The target was the DUF6194 domain-containing protein from Brevibacterium.

Target sequence: MHEIIDRFHTLDGLLHIAPEAGGPYPELTWGDHFFYFAPDGEVLANTQPFATIITKDYPDDTASELSAPDRWRLNLHIGRARFSALFGEPGPDVDANADTPGQQSVTDAIHPHPLYRRQGWVAVVNPGSRTEKQVDELLIAAHDDARHRWERAQS

Starting minibinder sequence: MSEEEKKRVNEEKLKEVVEELEKEKLSASEVARIRAEALELAGYLRKFVEPETYLAVKVVGDHLALYSRGHPEMIEAFRDAIKKLLKELE

Predicted complex (target, then binder):
Amino acid sequence: MHEIIDRFHTLDGLLHIAPEAGGPYPELTWGDHFFYFAPDGEVLANTQPFATIITKDYPDDTASELSAPDRWRLNLHIGRARFSALFGEPGPDVDANADTPGQQSVTDAIHPHPLYRRQGWVAVVNPGSRTEKQVDELLIAAHDDARHRWERAQS
Amino acid sequence: MSEEEKKRVNEEKLKEVVEELEKEKLSASEVARIRAEALELAGYLRKFVEPETYLAVKVVGDHLALYSRGHPEMIEAFRDAIKKLLKELE
Repeated sequence: MHEIIDRFHTLDGLLHIAPEAGGPYPELTWGDHFFYFAPDGEVLANTQPFATIITKDYPDDTASELSAPDRWRLNLHIGRARFSALFGEPGPDVDANADTPGQQSVTDAIHPHPLYRRQGWVAVVNPGSRTEKQVDELLIAAHDDARHRWERAQS
Repeated sequence: MSEEEKKRVNEEKLKEVVEELEKEKLSASEVARIRAEALELAGYLRKFVEPETYLAVKVVGDHLALYSRGHPEMIEAFRDAIKKLLKELE
């Protein structure tokens, strides 16, 4: 996890929110990470994070089996075009056929996000050496897309 | 409307959001609507509060939308973050 977080901190305009005990955030969020593109230090109400790390299952999101020890999931908003390049045609059939039973829980593998694949999100449970280069490329892509969204909001 | 009057109107609307979030049972669509309204109002009011206070509302609201929809503890935490923002406006 630390290596991925360090990589995020090399990106311009990054705002990193890491809820923890003793801070202003509820216990359910502790251990999770939010990465925003916010070059002026401000996060607008309609701005979403371009990446997150979550460390536990949530009611609608249990396919990654994050309740098991030492499991975490990197989520990246890479957009529909890049998603399609990785997993084929955008649309219901591609999203439905990208998942096989147990695929969402496989560590160090890039797969469609369990809930937000149609919005161009991908997920990686415990990224490691097999996905290191590809994850780095997608992390950069997600940041670049967030920067472009921010630039469009400026005009 | 003056900036002071607009601040007061948005503050009152945000108080109404707190009341909606105190309801016993909220559907996922109701939570999504209330969250979006709350973030818009908090966004306008952010310049009148400590930056950390606004960020707590924003981050808890994003977590609620992305991962914890319908989780009673997260709805309560979101409401409490908004209440703290409102208290700083007093």

All structures here were computed, and every binding outcome was judged from those modelled interfaces rather than measured.

Step 1 applied p.Lys58Met, p.Val59Trp, p.His63Tyr and p.Arg69Ala to the starting binder. Lys58 had hydrogen-bonded to the target's backbone, Val59 lay against target Ile17, Tyr25, Phe34 and Tyr36, His63 bonded to target Asp32 and Tyr58, and Arg69 paired with target Asp60. The set was predicted to diminish binding sharply and was discarded. No reliable binding position emerged, perhaps because polar links were removed while bulk was added.

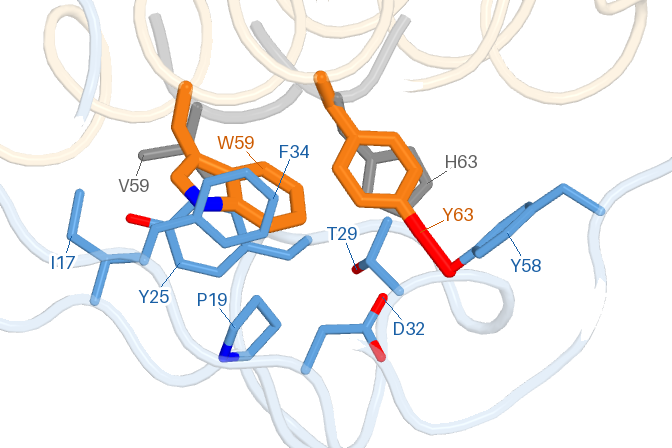
Binder p.Val59Trp and p.His63Tyr near target Ile17, Phe34 and Tyr58, with old side chains gray, new ones orange and target residues blue. These views use one predicted model apiece and draw its polar contacts as dashes; the text goes by what most predictions agree on, which may be fewer bonds.

Step 2 combined p.Glu52Asp, p.Tyr54Met, p.Asp62Lys and p.Ala77Ile. Glu52 and Ala77 had touched target Pro24 and Pro26, respectively, while Tyr54 hydrogen-bonded to the target's Val43 backbone and Asp62 to its Tyr36. These were predicted to diminish binding greatly, so the starting sequence remained the working design. The binder's placement became uncertain; disrupting those hydrogen bonds may have contributed.

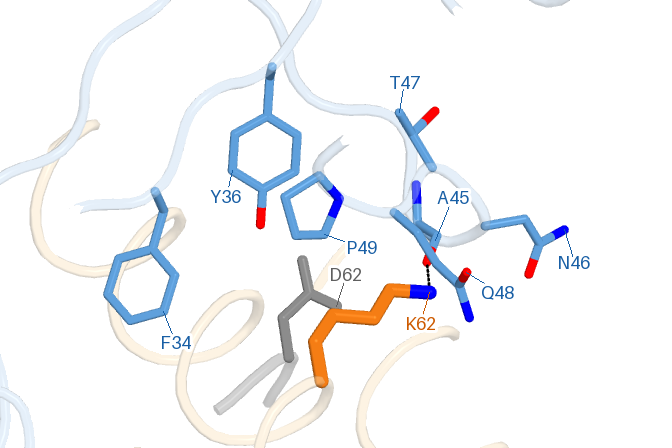
Binder p.Asp62Lys near target Tyr36, Gln48 and Pro49.

Step 3 made p.Pro51Lys in the binder's third helix, where proline had no consistent target contact. The mutation was predicted to boost binding and entered the working design. Lys51 reached target Gly41 and hydrogen-bonded to its backbone, so a long, flexible donor probably suited this loop better than a rigid ring.

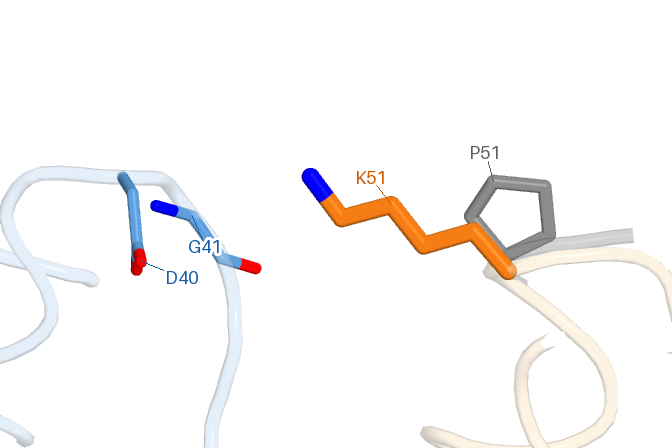
Binder p.Pro51Lys beside target Asp40 and Gly41.

Step 4 paired p.His63Arg with p.Arg69Lys. His63 had touched target Thr29 and Phe34 and bonded to Asp32 and Tyr58, while Arg69 engaged target Asp60 and Tyr116. A boost in binding was predicted, and both were kept. Arg63 retained only target Tyr58 and Lys69 lost its partners, but binder Glu52 and Ala56 gained target Tyr25. A slight reseating of the helix may have outweighed the lost bonds.

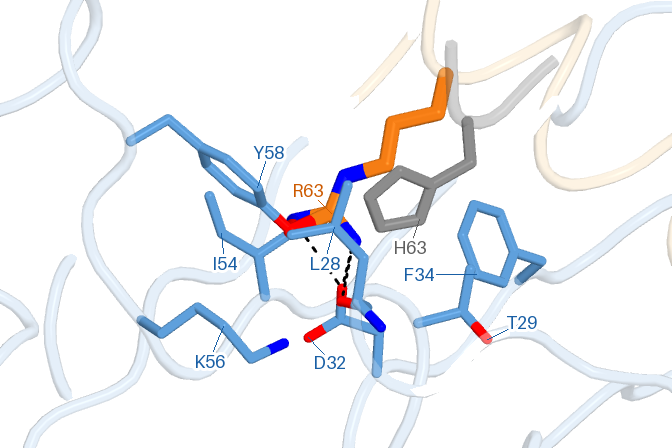
Binder p.His63Arg near target Asp32, Phe34 and Tyr58.

Step 5 introduced p.Arg35Lys and p.Glu52Gln. Arg35, in the second helix, had only grazed target Gln48, and Glu52 rested against target Pro24 and Tyr25. Though conservative, the pair was predicted to diminish binding severely and was dropped. The model could not place the binder dependably, which the old contacts did not explain.

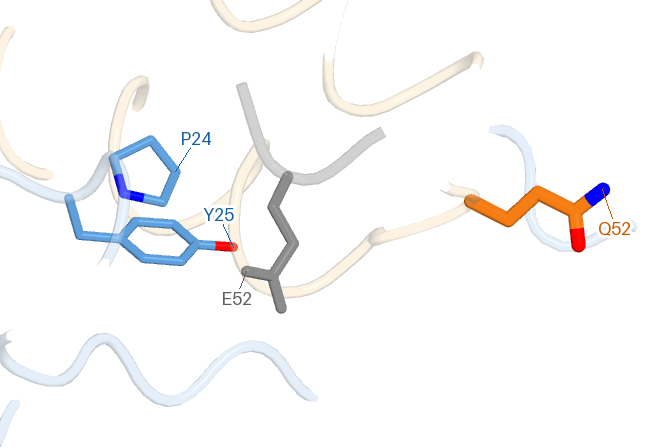
Binder p.Glu52Gln, overlaid on the earlier pose, beside target Pro24 and Tyr25.

Step 6 comprised p.Arg35Val, p.Arg46His, p.Met74Gln and p.Ala77Leu. Arg35 had brushed target Gln48 and Arg46 formed a salt bridge with target Glu42; in the fourth helix, Met74 met target Leu28 and Tyr58, and Ala77 met target Pro26. The mutations were predicted to diminish binding steeply and were rejected. No trustworthy complex resulted, possibly because histidine could not sustain the salt bridge or glutamine suited the nonpolar patch poorly.

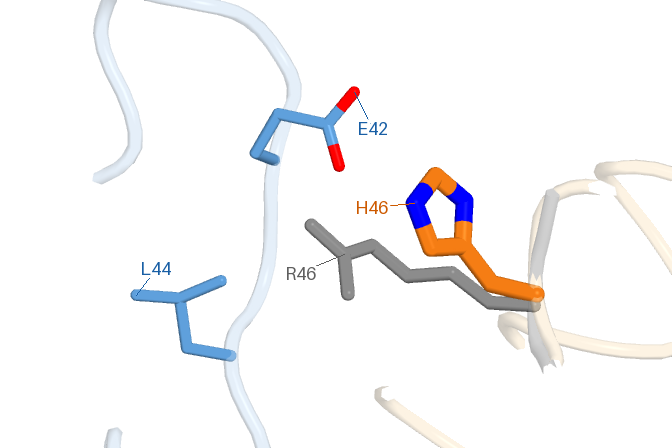
Binder p.Arg46His, overlaid on the earlier pose, near target Glu42 and Leu44.

Step 7 tested p.Glu52Asp alone, shortening the side chain that lay against target Pro24 and Tyr25. This was predicted to diminish binding, and glutamate stayed. Asp52 kept those contacts and even hydrogen-bonded to target Tyr25, but binder Ala56 lost target Pro24 and binder Arg63 approached the like-charged target Arg73. The shorter chain may have nudged the helix into a poorer fit.

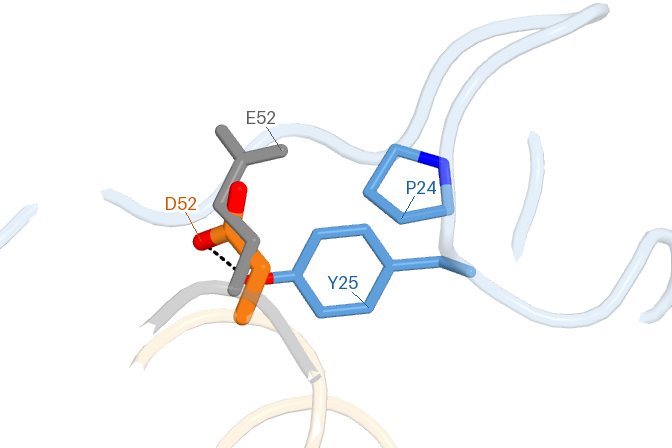
Binder p.Glu52Asp beside target Pro24 and Tyr25.

Step 8 brought in p.Arg35Tyr and p.Lys84Arg. Arg35 had skimmed target Gln48, and Lys84, in the fourth helix, touched target Pro24. The prediction was diminished binding, leaving the working design unchanged. Tyr35 gained a hydrogen bond to target Gln48 and Arg84 still met target Pro24, so the contacts offered no explanation.

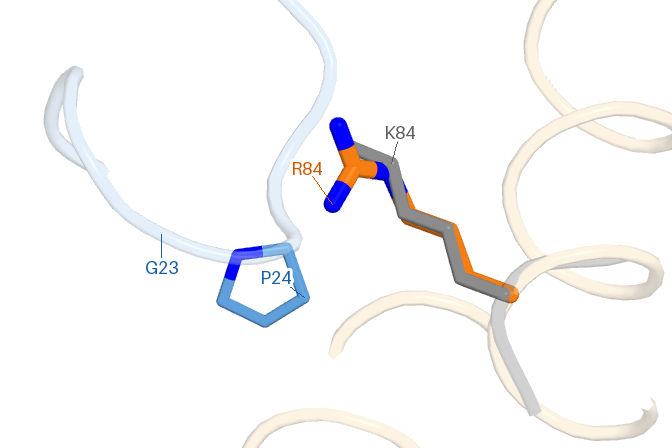
Binder p.Lys84Arg beside target Gly23 and Pro24.

Step 9 made p.Thr53Trp, p.Tyr67Trp, p.Ser68Met and p.Lys69His. Thr53 had lightly touched target Pro24 and Tyr67 leaned on target Leu115, while loop residues Ser68 and Lys69 had no regular partners. Together they were predicted to diminish binding drastically, and none was retained. The binding position was unresolved; the bulky tryptophans may have crowded the interface or the binder's own fold.

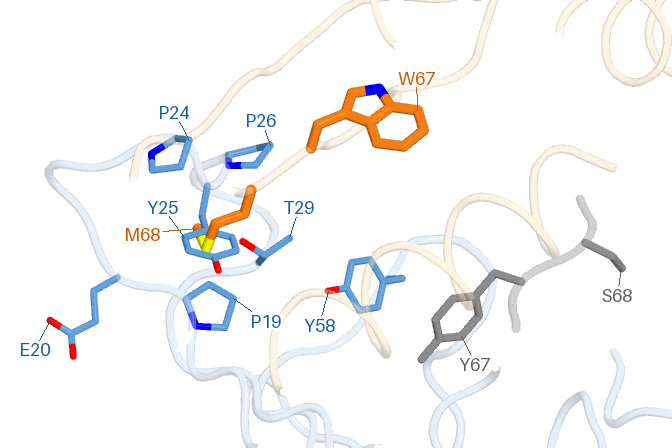
Binder p.Tyr67Trp and p.Ser68Met, overlaid on the earlier pose, with target Tyr25, Pro26 and Tyr58.

Step 10 joined p.Leu55His and p.Tyr67Ser, both in the third helix. Leu55 had contacted target Ile17, Tyr25 and Val43, and Tyr67 target Leu115. The pair was predicted to boost binding and became part of the working design. His55 kept target Ile17 and Tyr25, Ser67 hydrogen-bonded to target Asp60, and binder Lys51 lost its backbone bond. A small polar residue may have fitted better beside the target's acidic loop, though neither mutation was tested alone.

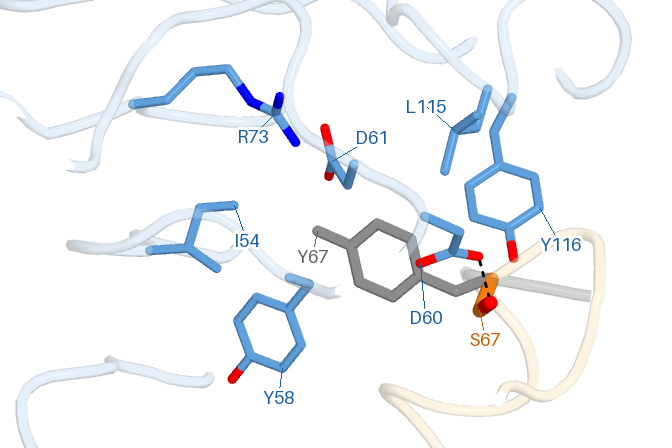
Binder p.Tyr67Ser near target Asp60, Leu115 and Tyr116.

Step 11 consisted of p.Arg8Lys, p.Arg35Thr, p.His71Pro and p.Glu73Lys. Neither arginine had a lasting target contact; His71, in the loop before the fourth helix, touched target Pro59 and Asp60, and Glu73 touched target Pro59. This combination was predicted to boost binding and was carried forward. The new residues kept the same partners, while binder Asp62 and Leu66 gained target Gln48, and the Leu66 backbone bonded to target Gln119. Proline may have stiffened the loop, and lysine may have suited the acidic surroundings, but the effects could not be separated.

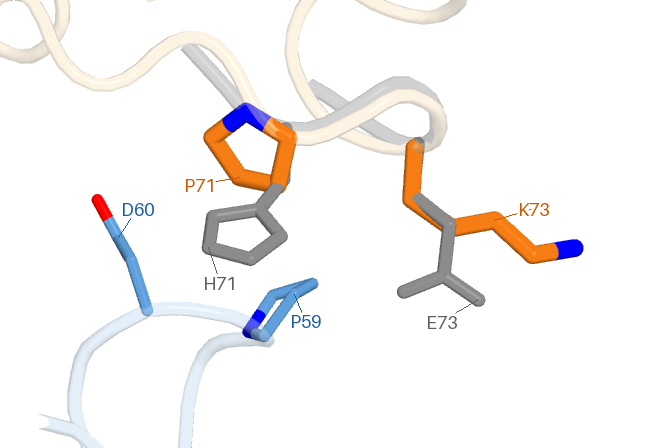
Binder p.His71Pro and p.Glu73Lys beside target Pro59 and Asp60.

Step 12 tried p.Arg63Tyr and p.Ser67Pro. By then Arg63 lay against target Tyr58, formed salt bridges with target Asp60 and Asp61, and bonded to target Tyr116; Ser67 made only glancing contacts. The two were predicted to diminish binding and were set aside. Tyr63 kept target Tyr58 and hydrogen-bonded to Asp60, while Pro67 met target Gln119, which lost its bond to binder Leu66. Losing the salt bridges plausibly hurt, and proline may have distorted the helix end.

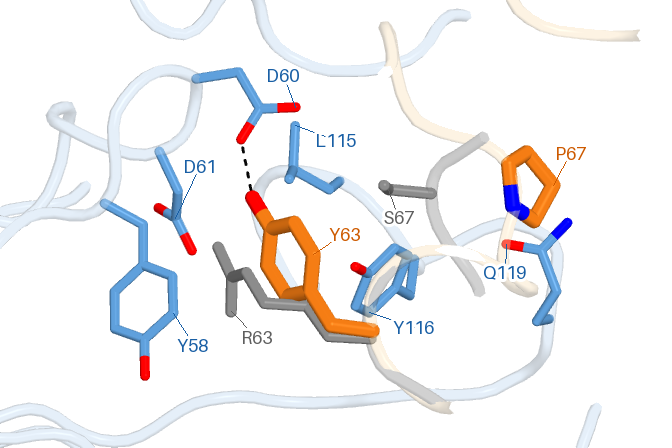
Binder p.Arg63Tyr and p.Ser67Pro near target Asp60, Asp61 and Gln119.

Step 13 coupled p.Glu52Phe with p.Arg63Ala. Glu52 had rested on target Pro24 and Tyr25, and Arg63 engaged target Tyr58, Asp60, Asp61 and Tyr116. Here the mutations were predicted to diminish binding heavily, and the working design stood. Phe52 preserved its contacts, but Ala63 merely grazed target Tyr116. Removing both charge and reach at position 63 was a likely cause, although phenylalanine may have shared the blame.

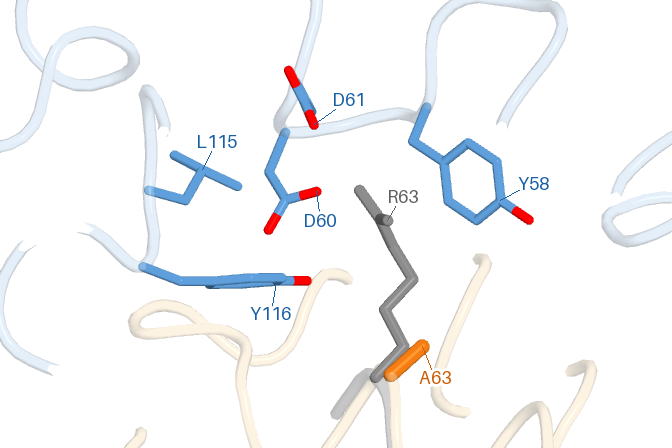
Binder p.Arg63Ala near target Tyr58, Asp60 and Asp61.

Step 14 introduced p.Ala56Tyr, p.Lys58Leu, p.Val59Tyr and p.Ala81Met. Ala56 had sat against target Pro24 and Tyr25, Lys58 bonded to the backbone of target Leu44, Ala45 and Thr47, Val59 met target Ile17 and Phe34, and Ala81 brushed target Pro26. Binding was predicted to diminish greatly, so all were abandoned. Tyr56 spread from target Ile17 to Phe34, Tyr59 reached target Tyr58 and Met81 met target Tyr25 and Pro26, but the binder shifted and Leu58 could not make lysine's hydrogen bonds. The added bulk probably displaced the helix.

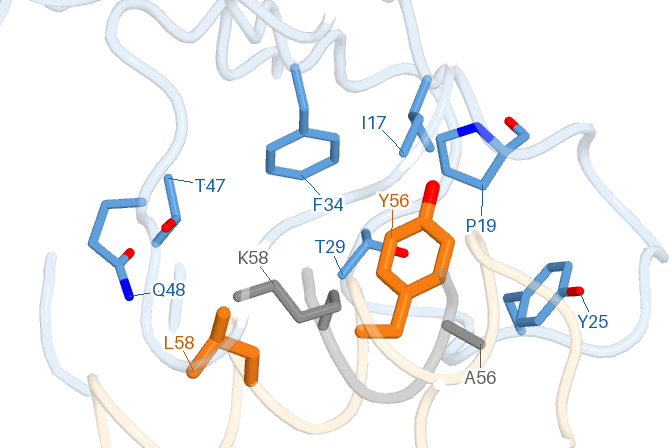
Binder p.Ala56Tyr and p.Lys58Leu near target Tyr25, Phe34 and Thr47.

Step 15 made p.Lys51Ser and p.Val59Trp. Lys51 had regained its bond to the target's Gly41 backbone, and Val59 nestled against target Ile17 and Phe34. These were predicted to diminish binding sharply and were not adopted. No convincing arrangement was found; serine was probably too short for that bond, and tryptophan too large for valine's space.

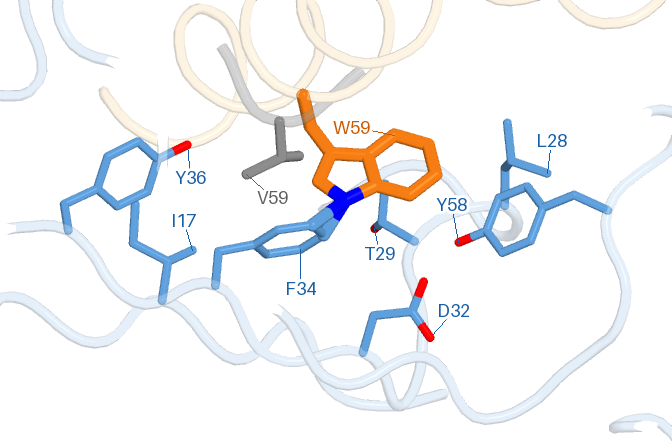
Binder p.Val59Trp near target Ile17, Phe34 and Tyr36.

The best design was that of step 11, which accumulated the mutations of steps 3, 4, 10 and 11. It had a confidently modelled interface and was predicted to bind far better than the start.

Final sequence: MSEEEKKKVNEEKLKEVVEELEKEKLSASEVARITAEALELAGYLRKFVEKETYHAVKVVGDRLALSSKGPPKMIEAFRDAIKKLLKELE

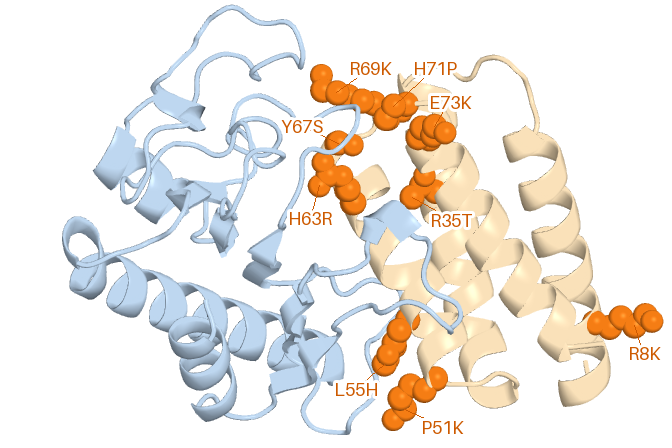
The whole final complex, with the target pale blue, the binder pale orange and side chains differing from the start as orange spheres.

For this target, the predictions favored an interface carried by the binder's third helix. Compact Ala56, Val59 and Val60, with His55 and Glu52, covered the target's Ile17, Phe34 and Pro24 to Pro26. Hydrogen-bond donors Lys51, Tyr54 and Lys58 addressed the target's backbone from Gly41 to Thr47, and Asp62 bonded to target Tyr36. Positive Arg46 and Arg63 matched target Glu42 and the Asp60 and Asp61 pair, respectively. Nonpolar Leu66 met target Tyr116 and Trp121, while Pro71, Met74 and Ala77 covered target Pro59, Leu28 and Pro26.

The predictions argued against large aromatics at binder positions 56 and 59, removing the donors or positive charges, and replacing Glu52, even with aspartate. Most of this evidence came from grouped mutations; only p.Pro51Lys and p.Glu52Asp were isolated.